# Mutating a minibinder against the chaperone CsgH

The target was CsgH from Agrobacterium, a chaperone associated with the formation of curli-like amyloid fibers. The site centered on the target strand from Lys72 to Phe81, flanked by Arg59 and Arg108 in one region and by Lys88, Ile89, Leu90 and Arg45 in another.

Target sequence: MVPFFLNALFADGAIAQSSDIYLGTVTDERVTRCGILVNADDMIRIEPFLEGRKDLQGRVVLDLIKDSAAGKSQSRQASGFANGAAGKILASTGRPSDVTVVLTATDRSGKALCEMRRSMKFDAAPTKI

Starting binder: SEEELEKLEAAAKEAEKIAEKVAKENGLTPIFSLKIKAPEASEEDMEEFKELVMAALLPPDDPGTYLNITFHYKDGGKPYIVTVQLYAAQ

In silico complex, binder last:
Amino acid sequence: MVPFFLNALFADGAIAQSSDIYLGTVTDERVTRCGILVNADDMIRIEPFLEGRKDLQGRVVLDLIKDSAAGKSQSRQASGFANGAAGKILASTGRPSDVTVVLTATDRSGKALCEMRRSMKFDAAPTKI
Amino acid sequence: SEEELEKLEAAAKEAEKIAEKVAKENGLTPIFSLKIKAPEASEEDMEEFKELVMAALLPPDDPGTYLNITFHYKDGGKPYIVTVQLYAAQ
């Protein structure tokens, strides 16, 4: 099991922060699990992960389609990965918003490793007394 | 209208600042930034642009390079501001 995925689950000492895990579709036998980690705090942070063989190399692309009161935007964030570790992709968006996330991971030859499409709705941050 | 376009430019600048802050928090240094205003681009052109920029700027397996391409849309669904930001690990 790749430590990157489990770090969010085994990180003792974190307070009030949680990361929801959304699994993607694995499209290659060298990958065991893939997806995104979503941390919903005062802003939404989205980070891709890919677990599998440590000699795997390639590229991770995260497309975000956002709709909010501030307007519409679309972004593509991309980085390489090597040795089973995804690059430093960390997408963020404000609240409230509707977000569609498209994750694509490919190896060096362009073969698909992981695919994901997920729509999420984020409400305004809760108000506390 | 000119007011709408100025508001879009301000929103794009704010989004760029947020992306730069997040990149710095993750140990990434800005290398290159480009802003294009008022492109005459279809949906197909935008998809092609994203692929061309990735091919030009992002090596396929380098985890030390981070590319961010953003399209901001005016009313009517056409992109008005397109930004390209490239970052690298130190």

The 90-residue binder paired its second strand with that target strand, backbone to backbone. Its first helix reached target Leu90 and Arg45, while its second helix and the following loop lay against Arg76 and Arg59. All structures here, and all gains, losses and ties, were computational estimates rather than measurements. Each round was compared with the best design up to that point, the working design.

## Round 1: V22N, L58M and F71M

Binder Val22, in the first helix, rested on target Leu90. Leu58, in the loop, lay against target Arg59, Ala78 and Ser79, and Phe71, in the second strand, paired with the Gln74 backbone. Following these mutations, the target was predicted to be bound about as well as before, so they were dropped.

Asn22 only grazed target Ser92. Met58 stopped packing against Arg59 but kept a backbone hydrogen bond to it, and Met71 preserved the strand pairing. Small gains and losses may have cancelled.

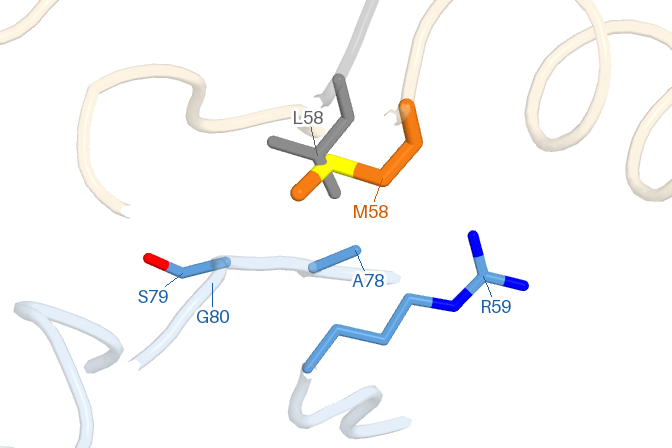
L58M beside target Arg59, Ala78, Ser79 and Gly80, with the old side chain gray, the new one orange and the target blue. Dashes in these pictures mark polar contacts in a single prediction; only those that persist from model to model count as bonds in the text.

## Round 2: F71V

Binder Phe71, whose contact was the backbone pairing with target Gln74, was now mutated alone. For this variant, predicted binding improved, and it became the working design.

Val71 made the same pairing. Valine's branched side chain favors strands and may have steadied this one. Binder Lys50 also no longer sat close to the like-charged target Arg76.

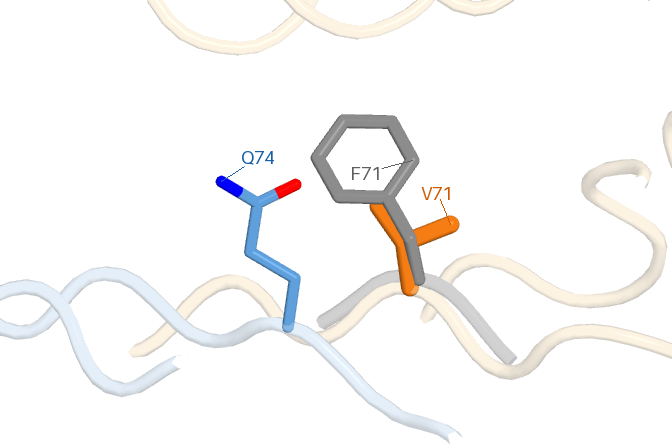
F71V beside target Gln74.

## Round 3: P63T and V71H

Binder Pro63, in the loop, nestled against target Phe81 and Ala85, while Val71 paired with Gln74. Together, the mutations appeared highly detrimental to computed binding and were discarded.

Thr63 retained only Phe81. His71 added a hydrogen bond and packing with Gln74, but binder Lys50 lost its own bond to Gln74 and again approached Arg76. A looser loop or an intrusive histidine could each have been responsible.

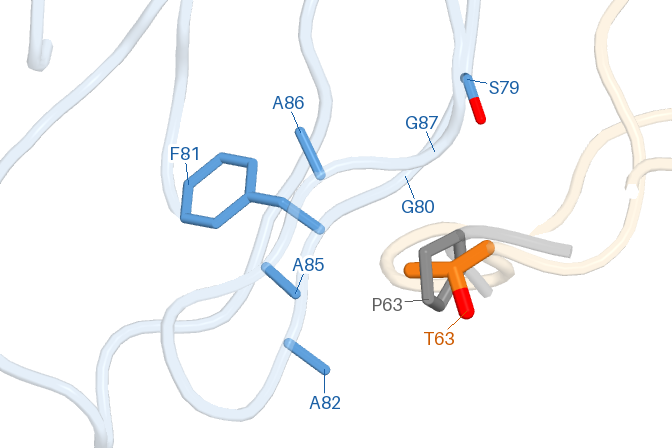
P63T near the target segment from Ser79 to Gly87, including Phe81 and Ala85.

## Round 4: A19R and T65Y

Binder Ala19, in the first helix, had no steady target contact, and Thr65, in the second strand, made a backbone hydrogen bond with target Ser79. With both mutated, the target was expected to be bound better, and both were carried forward.

Arg19 likewise made no lasting contact, Tyr65 kept the same bond, and binder Pro63 picked up target Gly80. These contacts explained little, and neither mutation could be credited individually.

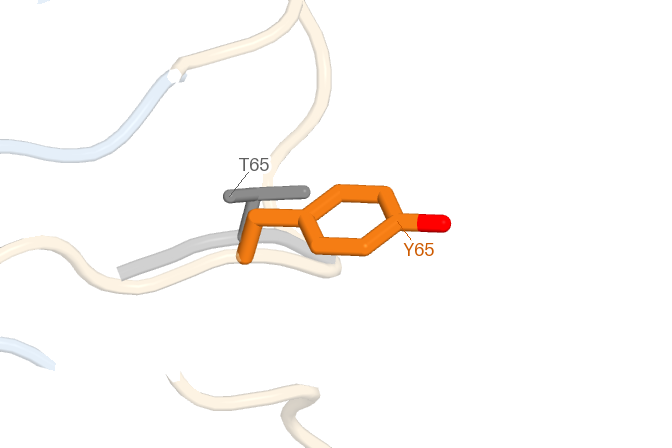
T65Y, with no target residue close enough to be drawn.

## Round 5: L58W and D61E

Binder Leu58 still touched target Arg59, Ala78 and Ser79. Its loop neighbor Asp61 formed a salt bridge with target Arg108 and lay against Gln57 and Gly58. Modelled binding deteriorated for this variant, which was set aside.

Trp58 lost the backbone hydrogen bond to Arg59, and Glu61 kept Arg108 but left Gln57 and Gly58. Binder Glu47 also lost its salt bridge to Arg76. The two larger side chains may have displaced a closely fitted loop.

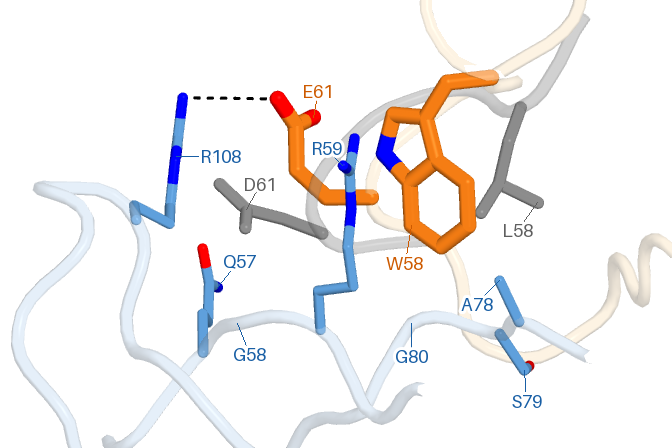
L58W and D61E among target Gln57, Gly58, Arg59, Ala78, Ser79 and Arg108.

## Round 6: E43Y

Binder Glu43, in the second helix, only brushed target Lys72 and Gln74. The mutation appeared inconsequential for predicted binding and was not kept.

Tyr43 just skimmed Gln74, suggesting a position too peripheral to matter much. The bridge from binder Glu47 to target Arg76 disappeared here too, at no evident cost.

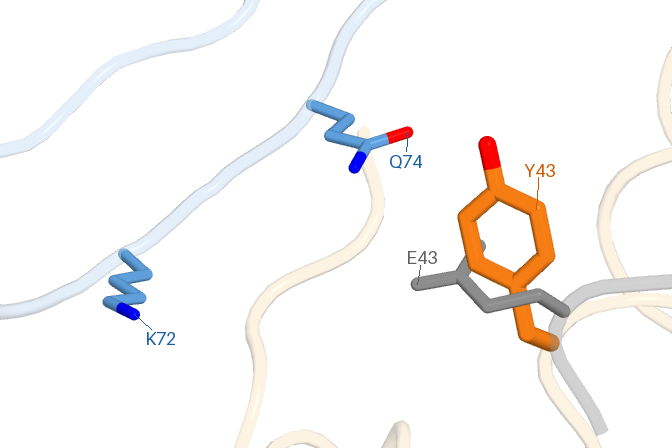
E43Y near target Lys72 and Gln74.

## Round 7: E51N

Binder Glu51, further along that helix, formed a salt bridge with target Arg76. Following E51N, the target was predicted to be held about equally well, and the glutamate stayed.

Asn51 hydrogen-bonded to the same arginine, so a neutral polar partner apparently sufficed.

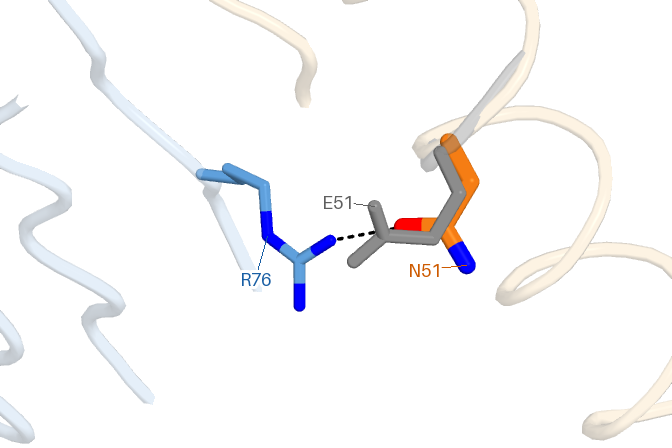
E51N beside target Arg76.

## Round 8: K50Y

Binder Lys50, also in the second helix, lay against target Arg76. For the K50Y variant, computed binding persisted essentially unchanged, and the working design stood.

Tyr50 touched both Gln74 and Arg76, while binder Tyr73 lost its packing against Ser73 and Gln74. Any benefit from removing a positive charge beside the arginine may have been offset.

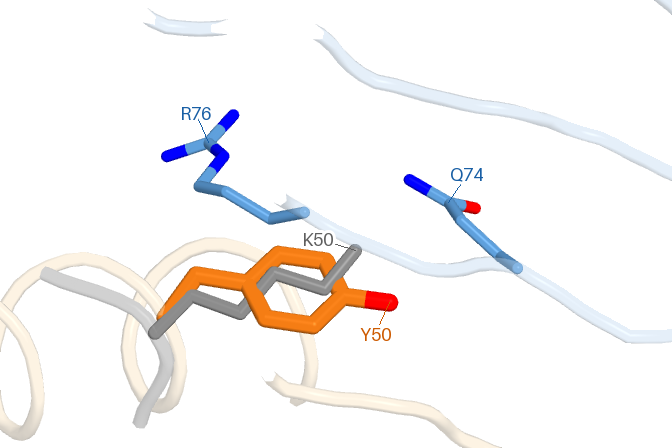
K50Y beside target Gln74 and Arg76.

## Round 9: V22F, D62Y and N68T

Binder Val22 sat on target Leu90, Asp62 in the loop grazed Ser79 and Gly80, and Asn68 in the second strand hydrogen-bonded to Gln77. The combination appeared severely detrimental to modelled binding and was rejected.

Phe22 spread across target Lys88, Ile89 and Leu90, Tyr62 found no steady partner, and Thr68 touched Gln77 without the hydrogen bond. Binder Glu25 lost its salt bridge with Arg45, as did Glu47 with Arg76. The bulky ring may have pushed the first helix away, although the other two mutations could equally have contributed.

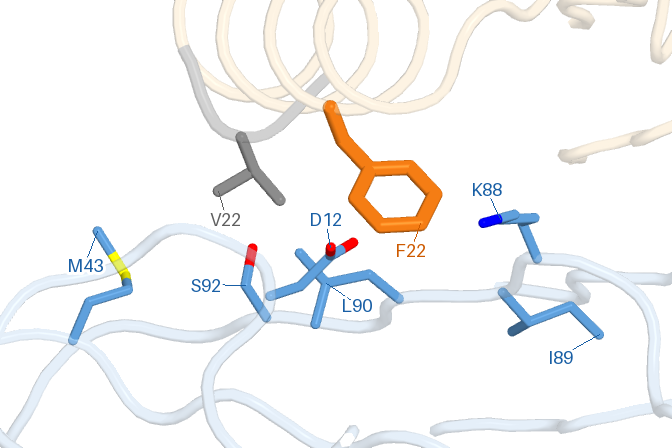
V22F near target Met43, Lys88, Ile89, Leu90 and Ser92.

## Round 10: L58F and I69A

Binder Leu58 lay across target Arg59, Ala78 and Ser79, and Ile69, in the second strand, paired with the Arg76 backbone. After these mutations, the target was expected to be bound far worse, and neither was retained.

Phe58 touched only Ala78, losing the Arg59 hydrogen bond as tryptophan had. Ala69 kept its pairing, but alanine favors strands less than isoleucine and may have weakened the binder's own packing. The two effects could not be separated.

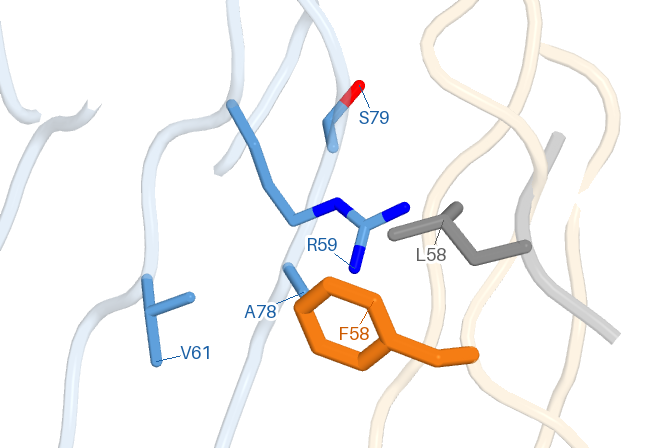
L58F near target Arg59, Val61, Ala78 and Ser79.

## Round 11: P60E and P63L

In the binder loop, Pro60 scarcely reached target Arg59, while Pro63 rested on Gly80 and Phe81. Predicted binding stayed about level for this variant, so both prolines remained.

Glu60 made a backbone hydrogen bond with Arg108, and Leu63 lay against Phe81 and Ala82. Binder Asp62 gained salt bridges to Arg59 and Arg108, but Met54, Leu58 and Asp61 each shed some packing. The loop seemingly traded one fit for another, and proline was evidently not essential at 63.

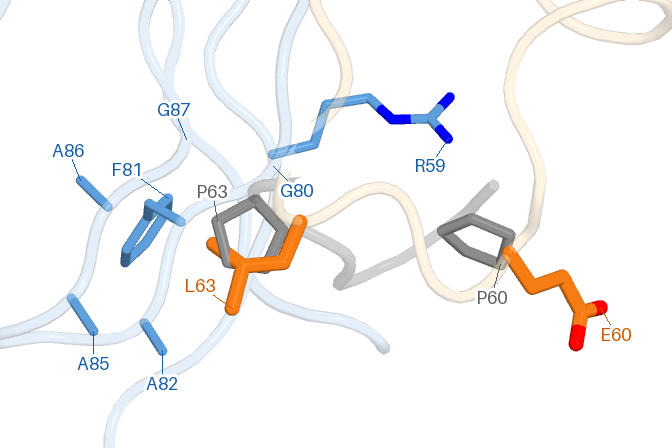
P60E and P63L near target Arg59, Gly80, Phe81 and Ala82.

## Round 12: E25H

Binder Glu25, in the first helix, formed a salt bridge with target Arg45. This single mutation appeared strongly detrimental to computed binding and was abandoned.

His25 had no steady target contact. Histidine is shorter and mostly uncharged, so it probably could not replace glutamate's attraction to the arginine.

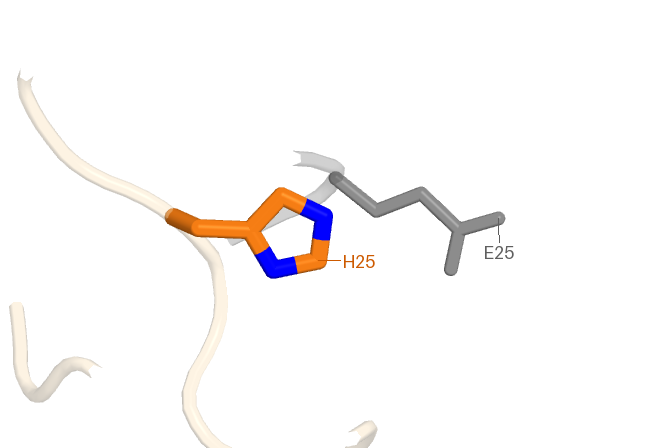
E25H, with the old binder laid onto the new pose and no target residue close enough to be drawn.

## Round 13: Y66L

Binder Tyr66, in the second strand, hydrogen-bonded to target Gln77 and lay against both Gln77 and Ile89. Following Y66L, the target was predicted to be bound better, making this the working design.

Leu66 kept both packing partners without the hydrogen bond, so a smaller aliphatic side chain may have fitted better beside Ile89. The bridge from binder Glu25 to Arg45 also dropped out, a warning that its loss alone might not explain the previous round.

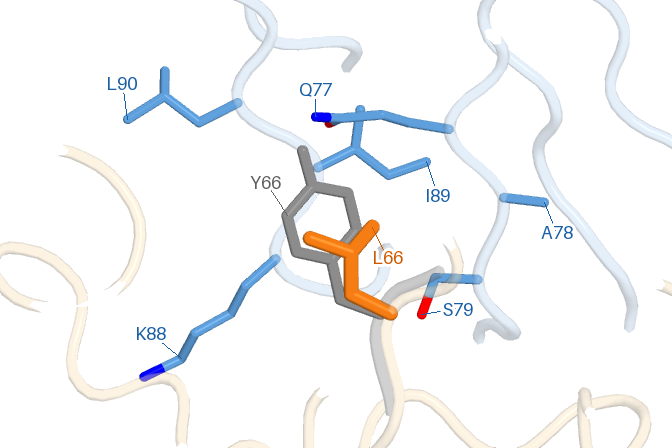
Y66L near target Gln77, Ala78, Lys88, Ile89 and Leu90.

## Round 14: L67M

Binder Leu67, next along the strand, paired with the backbone of target Ala78. For the L67M variant, modelled binding was much the same, and leucine was retained.

Met67 kept the pairing, with minor packing shifts nearby. A backbone contact could plausibly accommodate either of these similar hydrophobic residues.

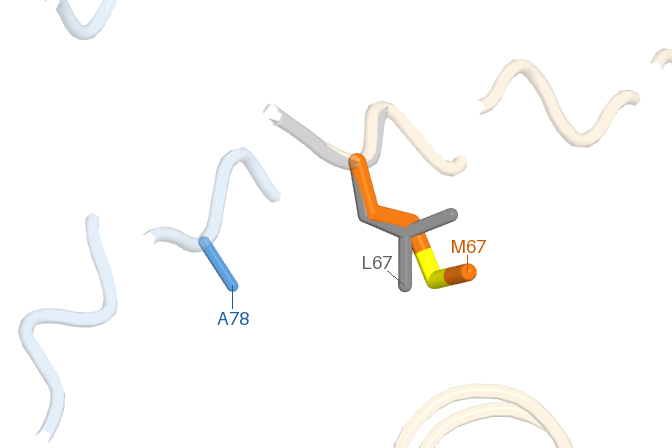
L67M beside target Ala78.

## Round 15: K50M and T70D

Binder Lys50 hydrogen-bonded to target Gln74 and lay against Arg76, while Thr70, in the second strand, touched Ser75. The pair appeared inconsequential for predicted binding and was not adopted.

Met50 packed against Gln74 and Arg76, and Asp70 hydrogen-bonded to Ser75. Binder Glu43 gained a salt bridge with Lys72. The new polar contacts may only have repaid the lost lysine bond and the cost of shedding water.

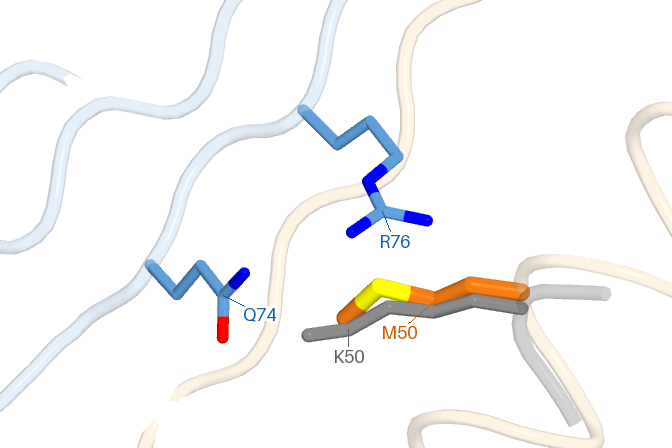
K50M beside target Gln74 and Arg76.

## Round 16: N26Q, K50M and Y73W

Binder Asn26, in the first helix, barely reached target Lys88 and Leu90, and Lys50 again met Gln74 and Arg76. Tyr73, in the second strand, paired with the Lys72 backbone and touched Lys72 and Ser73. Following these mutations, the target was expected to be bound better, and all three were kept.

The longer Gln26 hydrogen-bonded to the Lys88 backbone and packed against Lys88 and Leu90, while binder Ile18 gained Ser92 and Thr93. Met50 stayed on Arg76, and Trp73 kept only Lys72. Closer seating of the first helix was a plausible explanation, though no mutation was isolated.

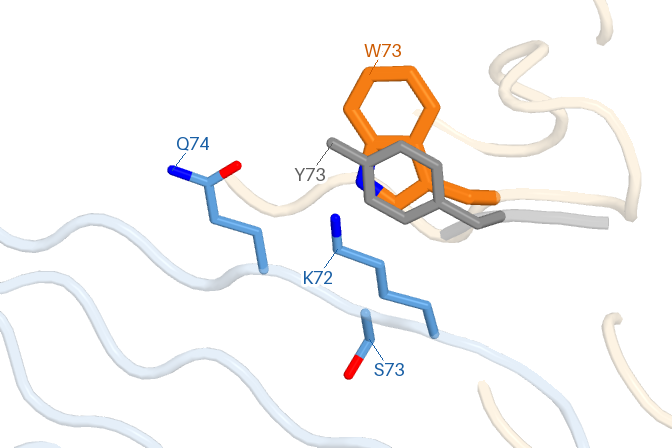
Y73W near target Lys72, Ser73 and Gln74.

## The final design

The best design overall carried A19R, N26Q, K50M, T65Y, Y66L, F71V and Y73W. It was predicted to bind far better than the starting binder, through a confidently modelled interface.

Final binder: SEEELEKLEAAAKEAEKIREKVAKEQGLTPIFSLKIKAPEASEEDMEEFMELVMAALLPPDDPGYLLNITVHWKDGGKPYIVTVQLYAAQ

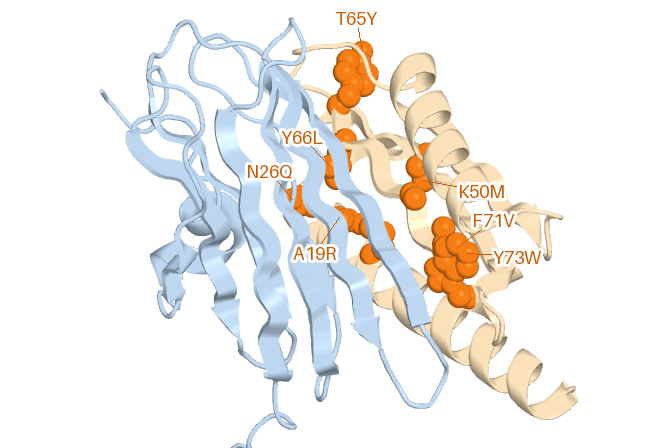
The whole final complex, with the target pale blue, the binder pale orange and the side chains that differ from the start as orange spheres.

## What this target wants from a binder

The predictions favored a strand whose backbone at binder positions 65, 67, 69, 71 and 73 bonded along target Ser79 to Lys72. The two gains traceable to single mutations both replaced an aromatic residue on this strand with a smaller aliphatic one: valine at 71, and leucine at 66 beside target Ile89.

Around the strand, they favored glutamate at binder position 25 facing Arg45, a modest side chain at 22 on Leu90 and, as part of a combination, glutamine at 26 reaching Lys88. In the loop, Leu58 by Ala78, Asp61 by Arg108 and a nonpolar residue at 63 on Phe81 fitted well. Near target Arg76 there was latitude: lysine, tyrosine or methionine at 50, and glutamate or asparagine at 51.

The clearest thing to avoid was histidine at 25. Aromatic residues at 22 or 58, threonine at 63, alanine at 69 and histidine at 71 were also suspect, though each was tried only alongside other mutations. Extra contacts alone did not reliably improve predicted binding.